A histidine on one of the target's helices was the landmark of this binding site: the starting binder pressed both an aromatic ring and a valine against it. The target was a ribosomal protein eL8/eL30/eS12/Gadd45 domain-containing protein from Staphylococcus felis, possibly just one domain of it, and the binder was a 124-residue nanobody. All structures and outcomes here were computed, with each mutation's effect judged from how a predicted interface scored rather than from experiment.

Target sequence: MNHQSFLNFLGIAMRAGKVKTGEAVILTELKKKQLKLVLIAKDASKNTQHQMINKCNTYQIPYRIVCDRFELGNALGKSARVNVGITDQGFAKKLISMIDE

Starting nanobody: QVQLQESGGGLVQAGESLRLSCAASGGISRFQEMGWFRQAPGKEREFVASIVLEVDYTYAMDFVKGRFTISRDNSKNTLYLQMNSLKPEDTAVYYCAAARYLGGRLTPERVDYWGQGTQVTVSS

Predicted starting complex, target first:
Amino acid sequence: MNHQSFLNFLGIAMRAGKVKTGEAVILTELKKKQLKLVLIAKDASKNTQHQMINKCNTYQIPYRIVCDRFELGNALGKSARVNVGITDQGFAKKLISMIDE
Amino acid sequence: QVQLQESGGGLVQAGESLRLSCAASGGISRFQEMGWFRQAPGKEREFVASIVLEVDYTYAMDFVKGRFTISRDNSKNTLYLQMNSLKPEDTAVYYCAAARYLGGRLTPERVDYWGQGTQVTVSS
């Protein structure tokens, strides 16, 4: 994966209003099936990672474990983030393709 | 070529245990998720349990929860399925599965590599 290209595109998704962050917000959007992808930081605690994976599997939402919390936060113009939700299918598919390359 | 080779199947009585092994040629580090599926005669292949290797997240279907445990040994490049309290309805061919990429629940569509299967027969 080209890290810089991925993080740049994540920033574009944020500016387009297609990104949610914050655990409570992401859990709410998961229950509504408004999320198309969840990104989980590699340096999140094991408990945080497992809880989010469990929720994504429960609501059948794709997820990826990528980057560290500071990379994710900086891409969004925010402080550290361990969970990032994508609400748009087109942005989600592109991000997945960049990760899976 | 990646090959998954199952072993440990056989004939056992109800209530007994078996441990299935799946050896991955070339190692398991190239996969992000591994799991077990099974197929009974006349039925479709069904998901049993999986593990997300990077974070050791395991999931098992309700019909085996509490009885089957998935685990792995990186030094031996091997995935295990410990099957306890076996029932006649557990009779099936068991397949090891590996996926290069993460997703939601492991499904046959997501599986990149299948093993050849090992028969488990549970008699009453």

Numbering runs sequentially along each chain, not by an antibody scheme. In the binder's CDR2, Val55 lay against the target's His50 and Ile65, with a backbone hydrogen bond to His50. Binder Tyr57 covered target His50, Ile53 and Asn54 and hydrogen-bonded to the last. From CDR3, Tyr101 reached target Asp100, Leu102 met the target strand from Tyr63 to Ile65, and the backbone of Arg105 bonded to target Asn57.

Each trial mutated the parent, meaning the best design up to that point.

## Trial 1: Positions 52, 54, 57 and 102

Val52→Ile + Glu54→Asp + Tyr57→Leu + Leu102→Val was predicted to diminish binding sharply. In the parent, Tyr57 and Leu102 rested on the target's helix and strand respectively, while Val52 and Glu54 only grazed the surface. The variant had no reliable pose. Each swap looked modest, but together they altered both packing sites, and none could be blamed individually.

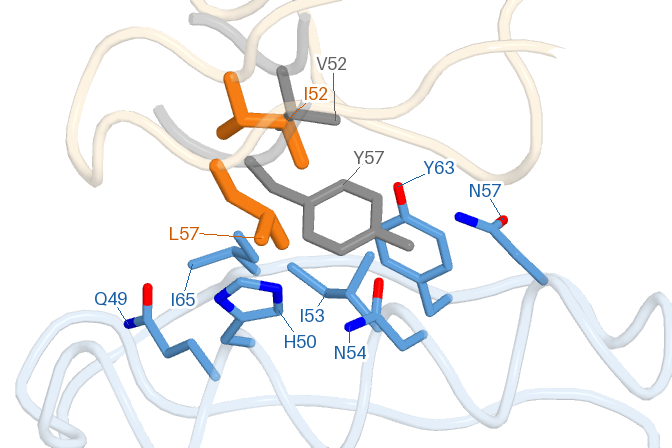
Tyr57→Leu and Val52→Ile near target His50, Ile53, Asn54, Tyr63 and Ile65, with old side chains gray, new ones orange and target residues blue. Here and below, any dashes link polar atoms that lie close in one sampled model; only those that persist from model to model count as bonds in the text.

## Trial 2: Position 57

With Tyr57→Arg, computed binding went down steeply. The tyrosine had lain across target His50, Ile53 and Asn54, and the variant could not be placed with confidence. Arginine is long and can donate hydrogen bonds, but a flexible, charged chain was probably a poor substitute for a flat ring.

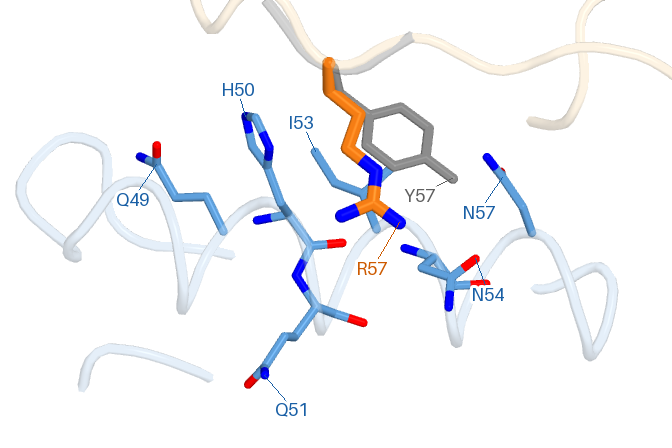
Tyr57→Arg, laid onto the parent's pose, beside target His50, Ile53 and Asn54.

## Trial 3: Position 57

Tyr57→Thr came out far behind in the prediction, again without a trustworthy pose. Threonine kept a hydroxyl but was presumably too short to span the target helix from His50 to Asn54. With the arginine result, this suggested that hydrogen-bonding ability could not replace the ring.

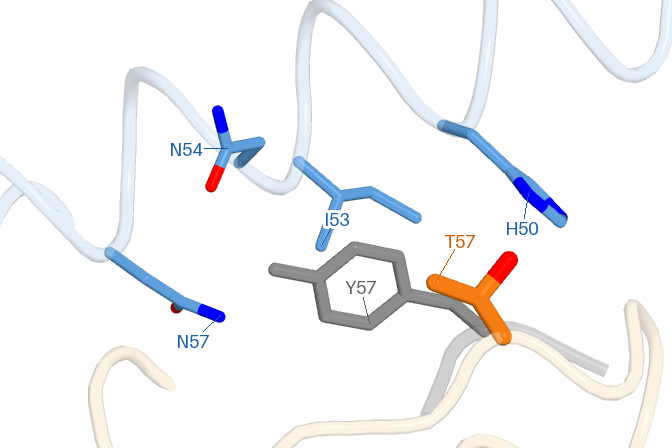
Tyr57→Thr, laid onto the parent's pose, beside target His50, Ile53 and Asn54.

## Trial 4: Position 54

Glu54→Gly was predicted to be very harmful. This CDR2 glutamate had made only glancing contact with target Lys42 and Ile65, yet the complex became uncertain without it. Glycine may have cost an attraction to the lysine or loosened the loop that carried Val55 and Tyr57.

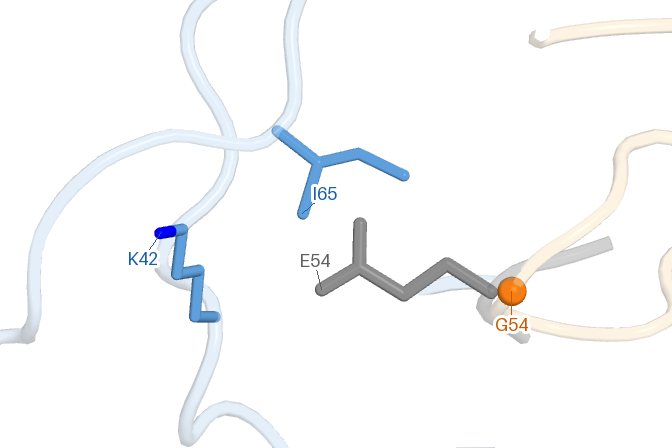
Glu54→Gly near target Lys42 and Ile65.

## Trial 5: Position 101

Tyr101→Trp was far inferior by the score. The CDR3 tyrosine had leaned on target Asp100 and hydrogen-bonded to its backbone, whereas the tryptophan variant found no convincing arrangement. The larger double ring may not have fitted there.

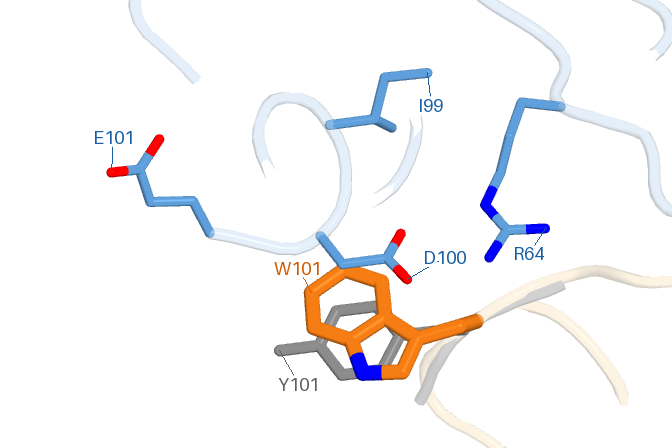
Tyr101→Trp near target Arg64, Ile99, Asp100 and Glu101.

## Trial 6: Position 52

Computed binding fell a long way with Val52→Tyr, and no dependable pose emerged. The CDR2 valine had just brushed target Tyr63 and Ile65. Light contact need not mean spare room, and the ring probably crowded the strand or nearby binder residues. The starting design remained the parent.

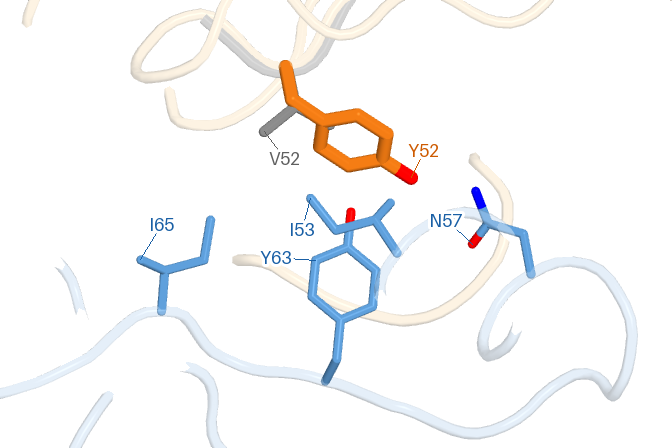
Val52→Tyr, laid onto the parent's pose, near target Ile53, Asn57, Tyr63 and Ile65.

## Trial 7: Position 57

Tyr57→Phe was predicted to boost binding and gave a new parent. The ring still covered target His50, Ile53 and Asn54, although the hydrogen bond to Asn54 was gone. Binder Arg105 also began to pack against target Asn57. The ring thus appeared to be the useful part: a hydroxyl must shed water to enter an interface, and its hydrogen bond may not repay that cost.

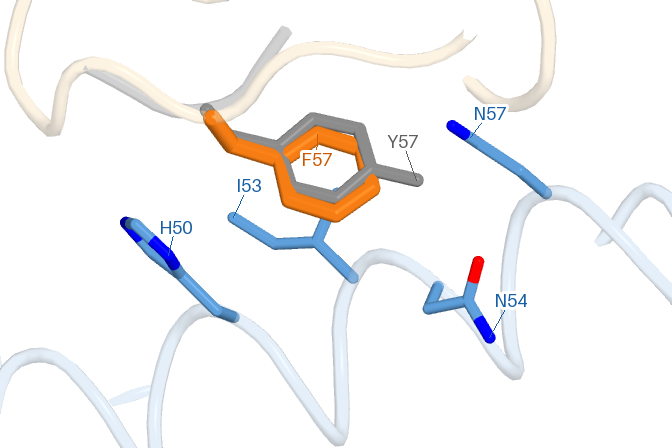
Tyr57→Phe against target His50, Ile53, Asn54 and Asn57.

## Trial 8: Position 59

Tyr59→Trp came out ahead in the prediction and was carried forward. Where this CDR2 tyrosine had only skimmed target Asn54 and Asn57, tryptophan settled against both and against Thr58. Binder Arg105 gained a hydrogen bond to the backbone of target Asn57 and packed against Gln60. Asparagine amides are flat and can stack with rings, so the broader indole plausibly extended the coverage of the helix.

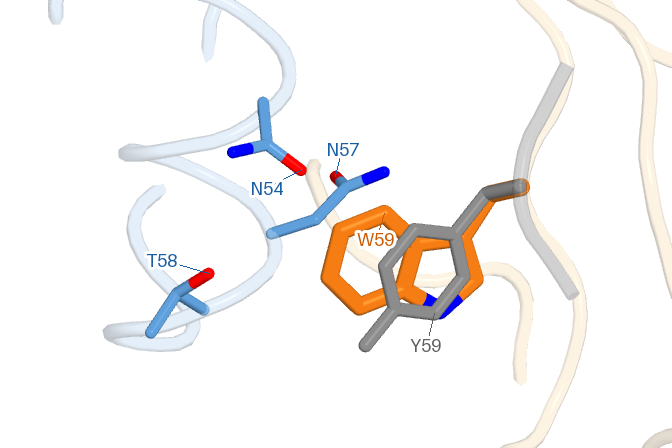
Tyr59→Trp beside target Asn54, Asn57 and Thr58.

## Trial 9: Positions 101 and 104

Tyr101→His + Gly104→Pro was superior by the score, and both mutations entered the parent. Histidine stayed against target Asp100 without the tyrosine's hydrogen bond. Proline packed against the target loop of Gln60, Ile61 and Pro62, a region that glycine had hardly reached, while binder Trp59 lost contact with target Thr58. Proline may have filled a gap or stiffened CDR3, and histidine may have suited the acidic neighbor, but their contributions were not separated.

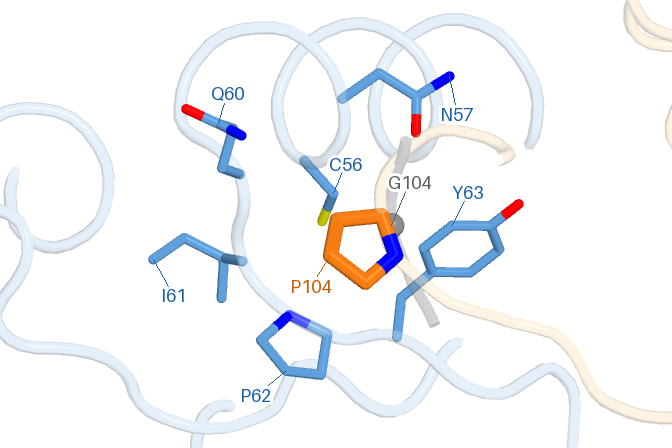
Gly104→Pro beside target Gln60, Ile61, Pro62 and Tyr63.

## Trial 10: Position 28

Ile28→Thr was predicted to be helpful and was kept. Neither residue at this CDR1 position made lasting contact with the target, so the contacts did not explain the gain.

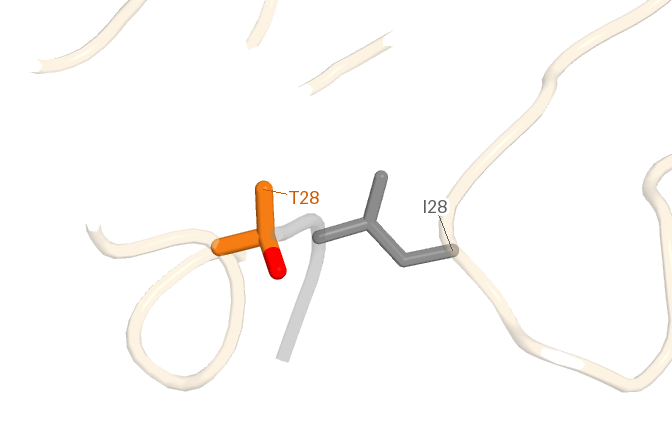
Ile28→Thr, with no target residue close enough to be drawn.

## Trial 11: Position 107

Thr107→Ser was predicted to be harmless but brought no clear gain, so the parent kept threonine. Neither side chain at this CDR3 position steadily touched the target. Binder Arg105 lost its packing against target Gln60 and a hydrogen bond that it had by then formed to the backbone of Thr58, which suggested that those contacts mattered little.

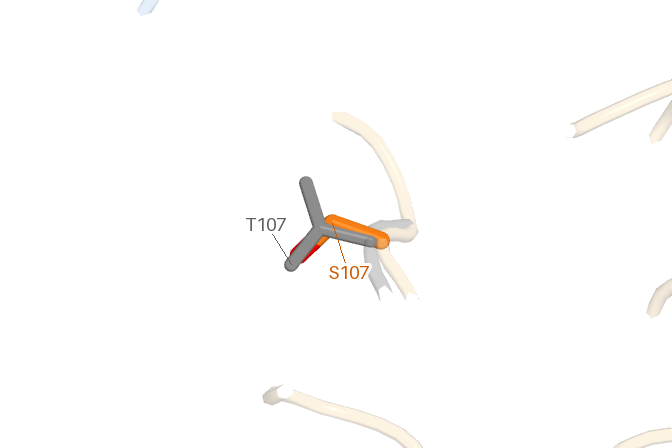
Thr107→Ser, with no target residue near enough to be shown.

## Trial 12: Positions 102 and 104

Leu102→Ile + Pro104→Ile made computed binding go down markedly. Ile102 kept leucine's contacts with the target strand and added packing against Arg64, while Ile104 met the same loop residues as proline. Binder Arg105 lost its packing on target Asn57 and Gln60 and its bond to Thr58, but gained a backbone hydrogen bond to Asn57. These shifts hardly accounted for so large a drop, though two β-branched residues may have strained CDR3.

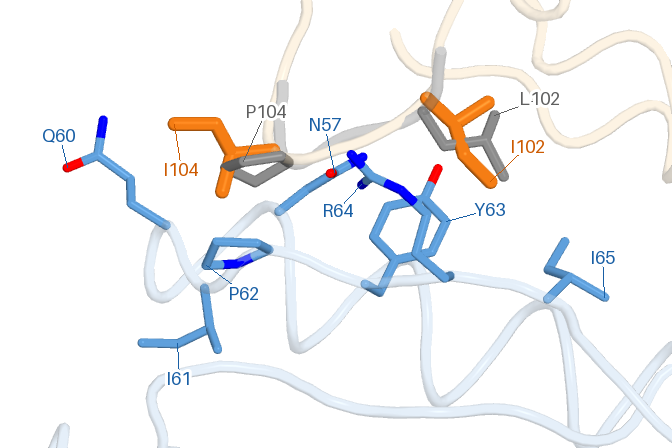
Leu102→Ile and Pro104→Ile along the target stretch from Gln60 to Ile65.

## Trial 13: Positions 52 and 105

Val52→Trp + Arg105→Phe came out far behind, with no credible pose. Phenylalanine could not reproduce the arginine's side-chain hydrogen bonds to the target backbone at Asn57 and Thr58. Tryptophan put a ring beside target Tyr63 and Ile65, where tyrosine alone had already fared badly. Either mutation could have been responsible.

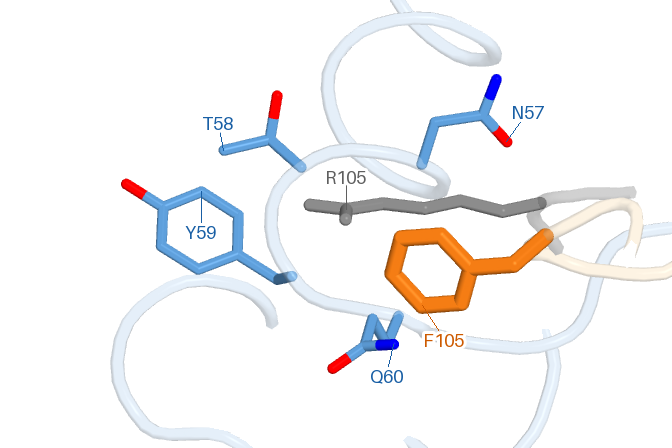
Arg105→Phe, laid onto the parent's pose, near target Asn57, Thr58, Tyr59 and Gln60.

## Trial 14: Positions 57 and 104

Phe57→Pro + Pro104→Leu was predicted to diminish binding greatly, and the complex was no longer well defined. The pair removed the aromatic ring from target His50, Ile53 and Asn54 and changed the residue facing the Gln60 loop. Losing the ring was the likelier cause given the earlier single mutations, although leucine was not tested alone.

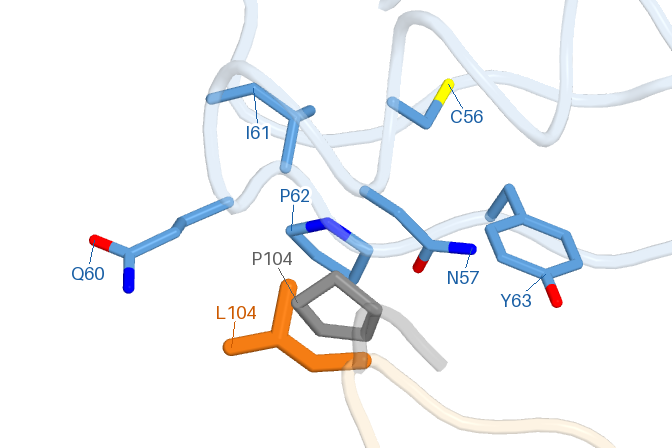
Pro104→Leu near target Asn57, Gln60, Ile61 and Pro62.

## Trial 15: Positions 52, 57, 102 and 104

Val52→Glu + Phe57→Ile + Leu102→Phe + Pro104→Asp was much inferior by the score. No reliable pose remained to inspect. The set took the ring off the target helix, enlarged the residue lying on Tyr63 and Ile65, and placed acids near largely nonpolar parts of the target. Any of these could have contributed.

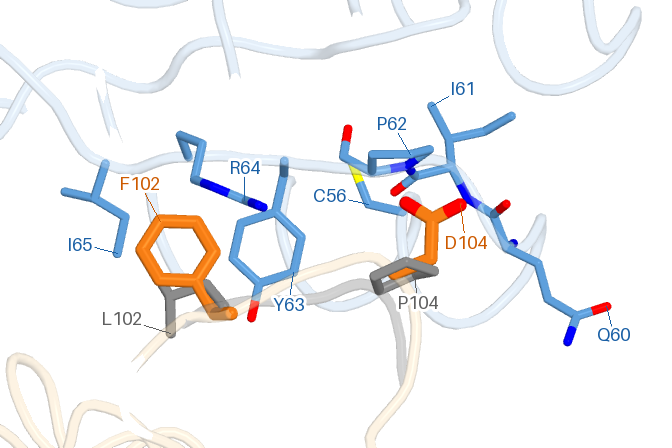
Leu102→Phe and Pro104→Asp, laid onto the parent's pose, along target Gln60 to Ile65.

## Trial 16: Position 59

Trp59→Asn was predicted to be severely harmful. Tryptophan had rested on target Asn54 and Asn57, whereas the short asparagine made no steady contact. Binder Arg105 also lost contacts with target Asn57, Thr58 and Gln60. The order of tryptophan, then tyrosine, then asparagine suggested that this position rewarded broad surface and reach.

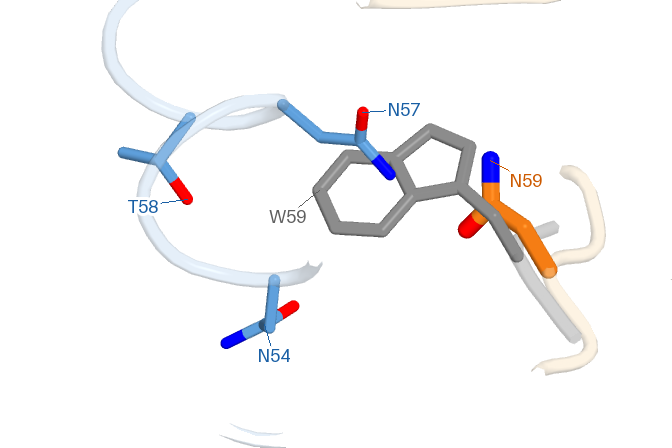
Trp59→Asn near target Asn54, Asn57 and Thr58.

## Trial 17: Positions 57, 59, 105 and 107

Computed binding went far down with Phe57→Tyr + Trp59→Tyr + Arg105→Val + Thr107→Ser. Binder Tyr57 kept the helix packing and hydrogen-bonded to target Asn57, but Tyr59 drew away from the target. Val105 retained only the arginine's packing on Asn57, and Ser107 stayed out of contact. A new salt bridge from binder Asp56 to target Lys46 did not compensate. Undoing two individually favorable CDR2 mutations probably explained part of the loss.

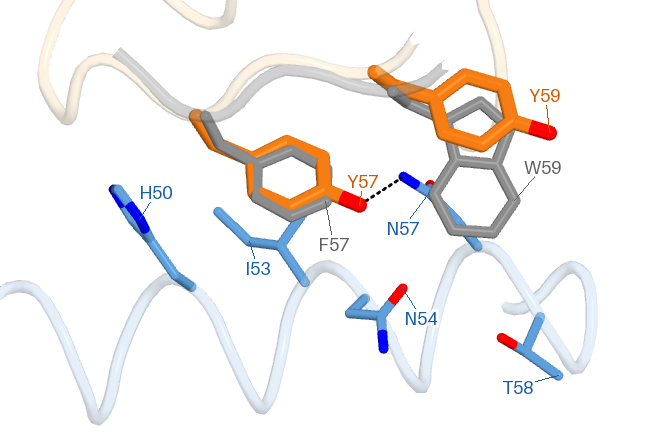
Phe57→Tyr and Trp59→Tyr against target His50, Ile53, Asn54, Asn57 and Thr58.

## Trial 18: Positions 32, 56, 104 and 105

Gln32→Lys + Asp56→Glu + Pro104→Asn + Arg105→Val came out ahead in the prediction and became the parent. Position 32 in CDR1 remained away from the target, and Glu56 brushed target Lys46 as well as His50. Asn104 gave up proline's contact with target Pro62 but kept Gln60 and Ile61, adding a hydrogen bond to the Gln60 backbone. Val105 lacked the arginine's reach to Thr58 and Gln60, yet packed on target Asn57 and bonded to it through its own backbone.

Binder Gly103 also formed a backbone-to-backbone hydrogen bond with target Tyr63. CDR3 may have seated better along the strand, although no single mutation could be credited.

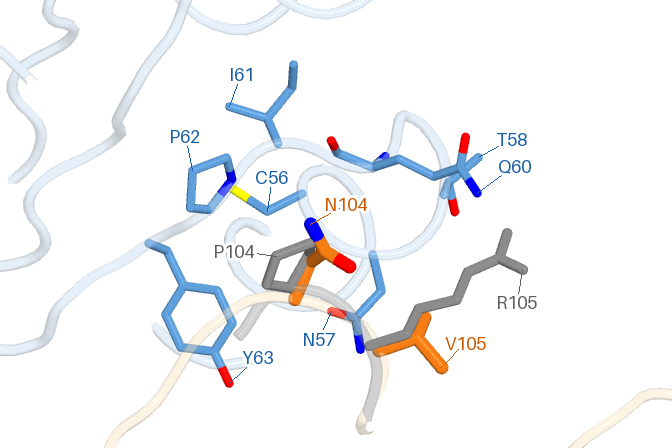
Pro104→Asn and Arg105→Val near target Asn57, Gln60, Ile61 and Tyr63.

## Trial 19: Position 105

Val105→His was predicted to diminish binding substantially. Histidine only grazed target Asn57 and Gln60, losing valine's packing and backbone hydrogen bond, although the backbone of binder Asn104 now bonded to Asn57. A rigid ring may have fitted this spot less easily than a compact valine or a flexible arginine.

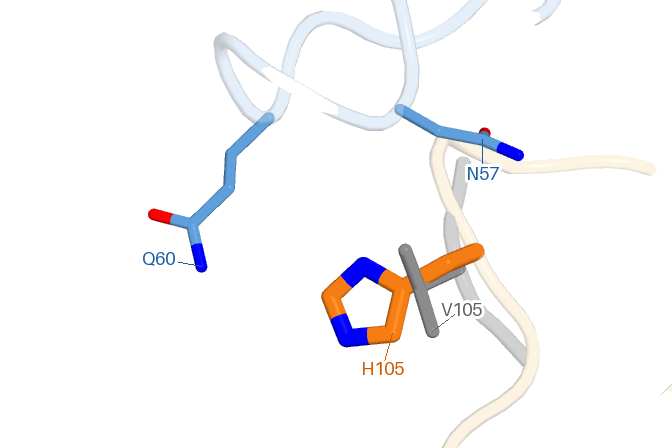
Val105→His near target Asn57 and Gln60.

## The resulting design

The best design came from trial 18. It was far superior to the start by the score, and its interface was predicted with confidence. It carried Ile28→Thr + Gln32→Lys + Asp56→Glu + Tyr57→Phe + Tyr59→Trp + Tyr101→His + Gly104→Asn + Arg105→Val.

Final nanobody: QVQLQESGGGLVQAGESLRLSCAASGGTSRFKEMGWFRQAPGKEREFVASIVLEVEFTWAMDFVKGRFTISRDNSKNTLYLQMNSLKPEDTAVYYCAAARHLGNVLTPERVDYWGQGTQVTVSS

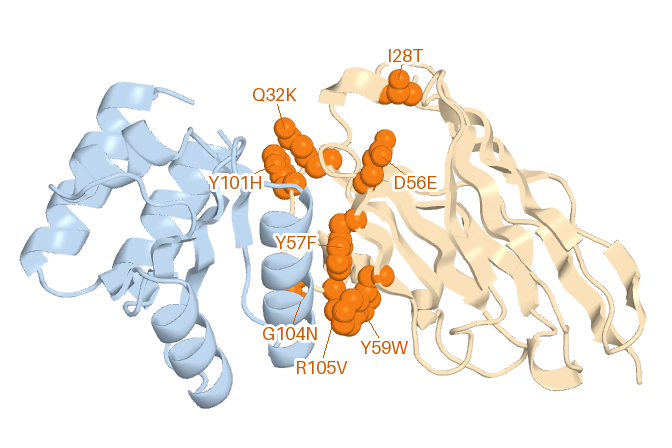
The whole final complex, with the target pale blue, the binder pale orange and side chains that differ from the start as orange spheres.

## What the predictions favored

On the target helix, the predictions favored two aromatic rings from CDR2: phenylalanine at binder position 57 over His50, Ile53 and Asn54, and tryptophan at 59 over Asn54 and Asn57. Beside them, binder Val55 packed on target Gln49, His50 and Ile65, and binder Glu54 formed a salt bridge with target Lys42 in the final model.

Along the target's strand and loop, they favored a CDR3 that combined close packing with backbone hydrogen bonds. Binder Leu102 lay on Tyr63 and Ile65 and bonded to Arg64, Gly103 paired with Tyr63, Asn104 engaged Gln60 and Ile61, and Val105 sat on Asn57. Binder His101 rested against target Asp100. The choices at 101, 104 and 105 succeeded only as parts of combinations, so they were less firmly supported than the two rings.

The predictions argued against a nonaromatic residue at binder position 57, a short one at 59, glycine at 54, tryptophan at 101, and rings at 52 or 105. Every variant that replaced Leu102 also fell behind, though always alongside other mutations.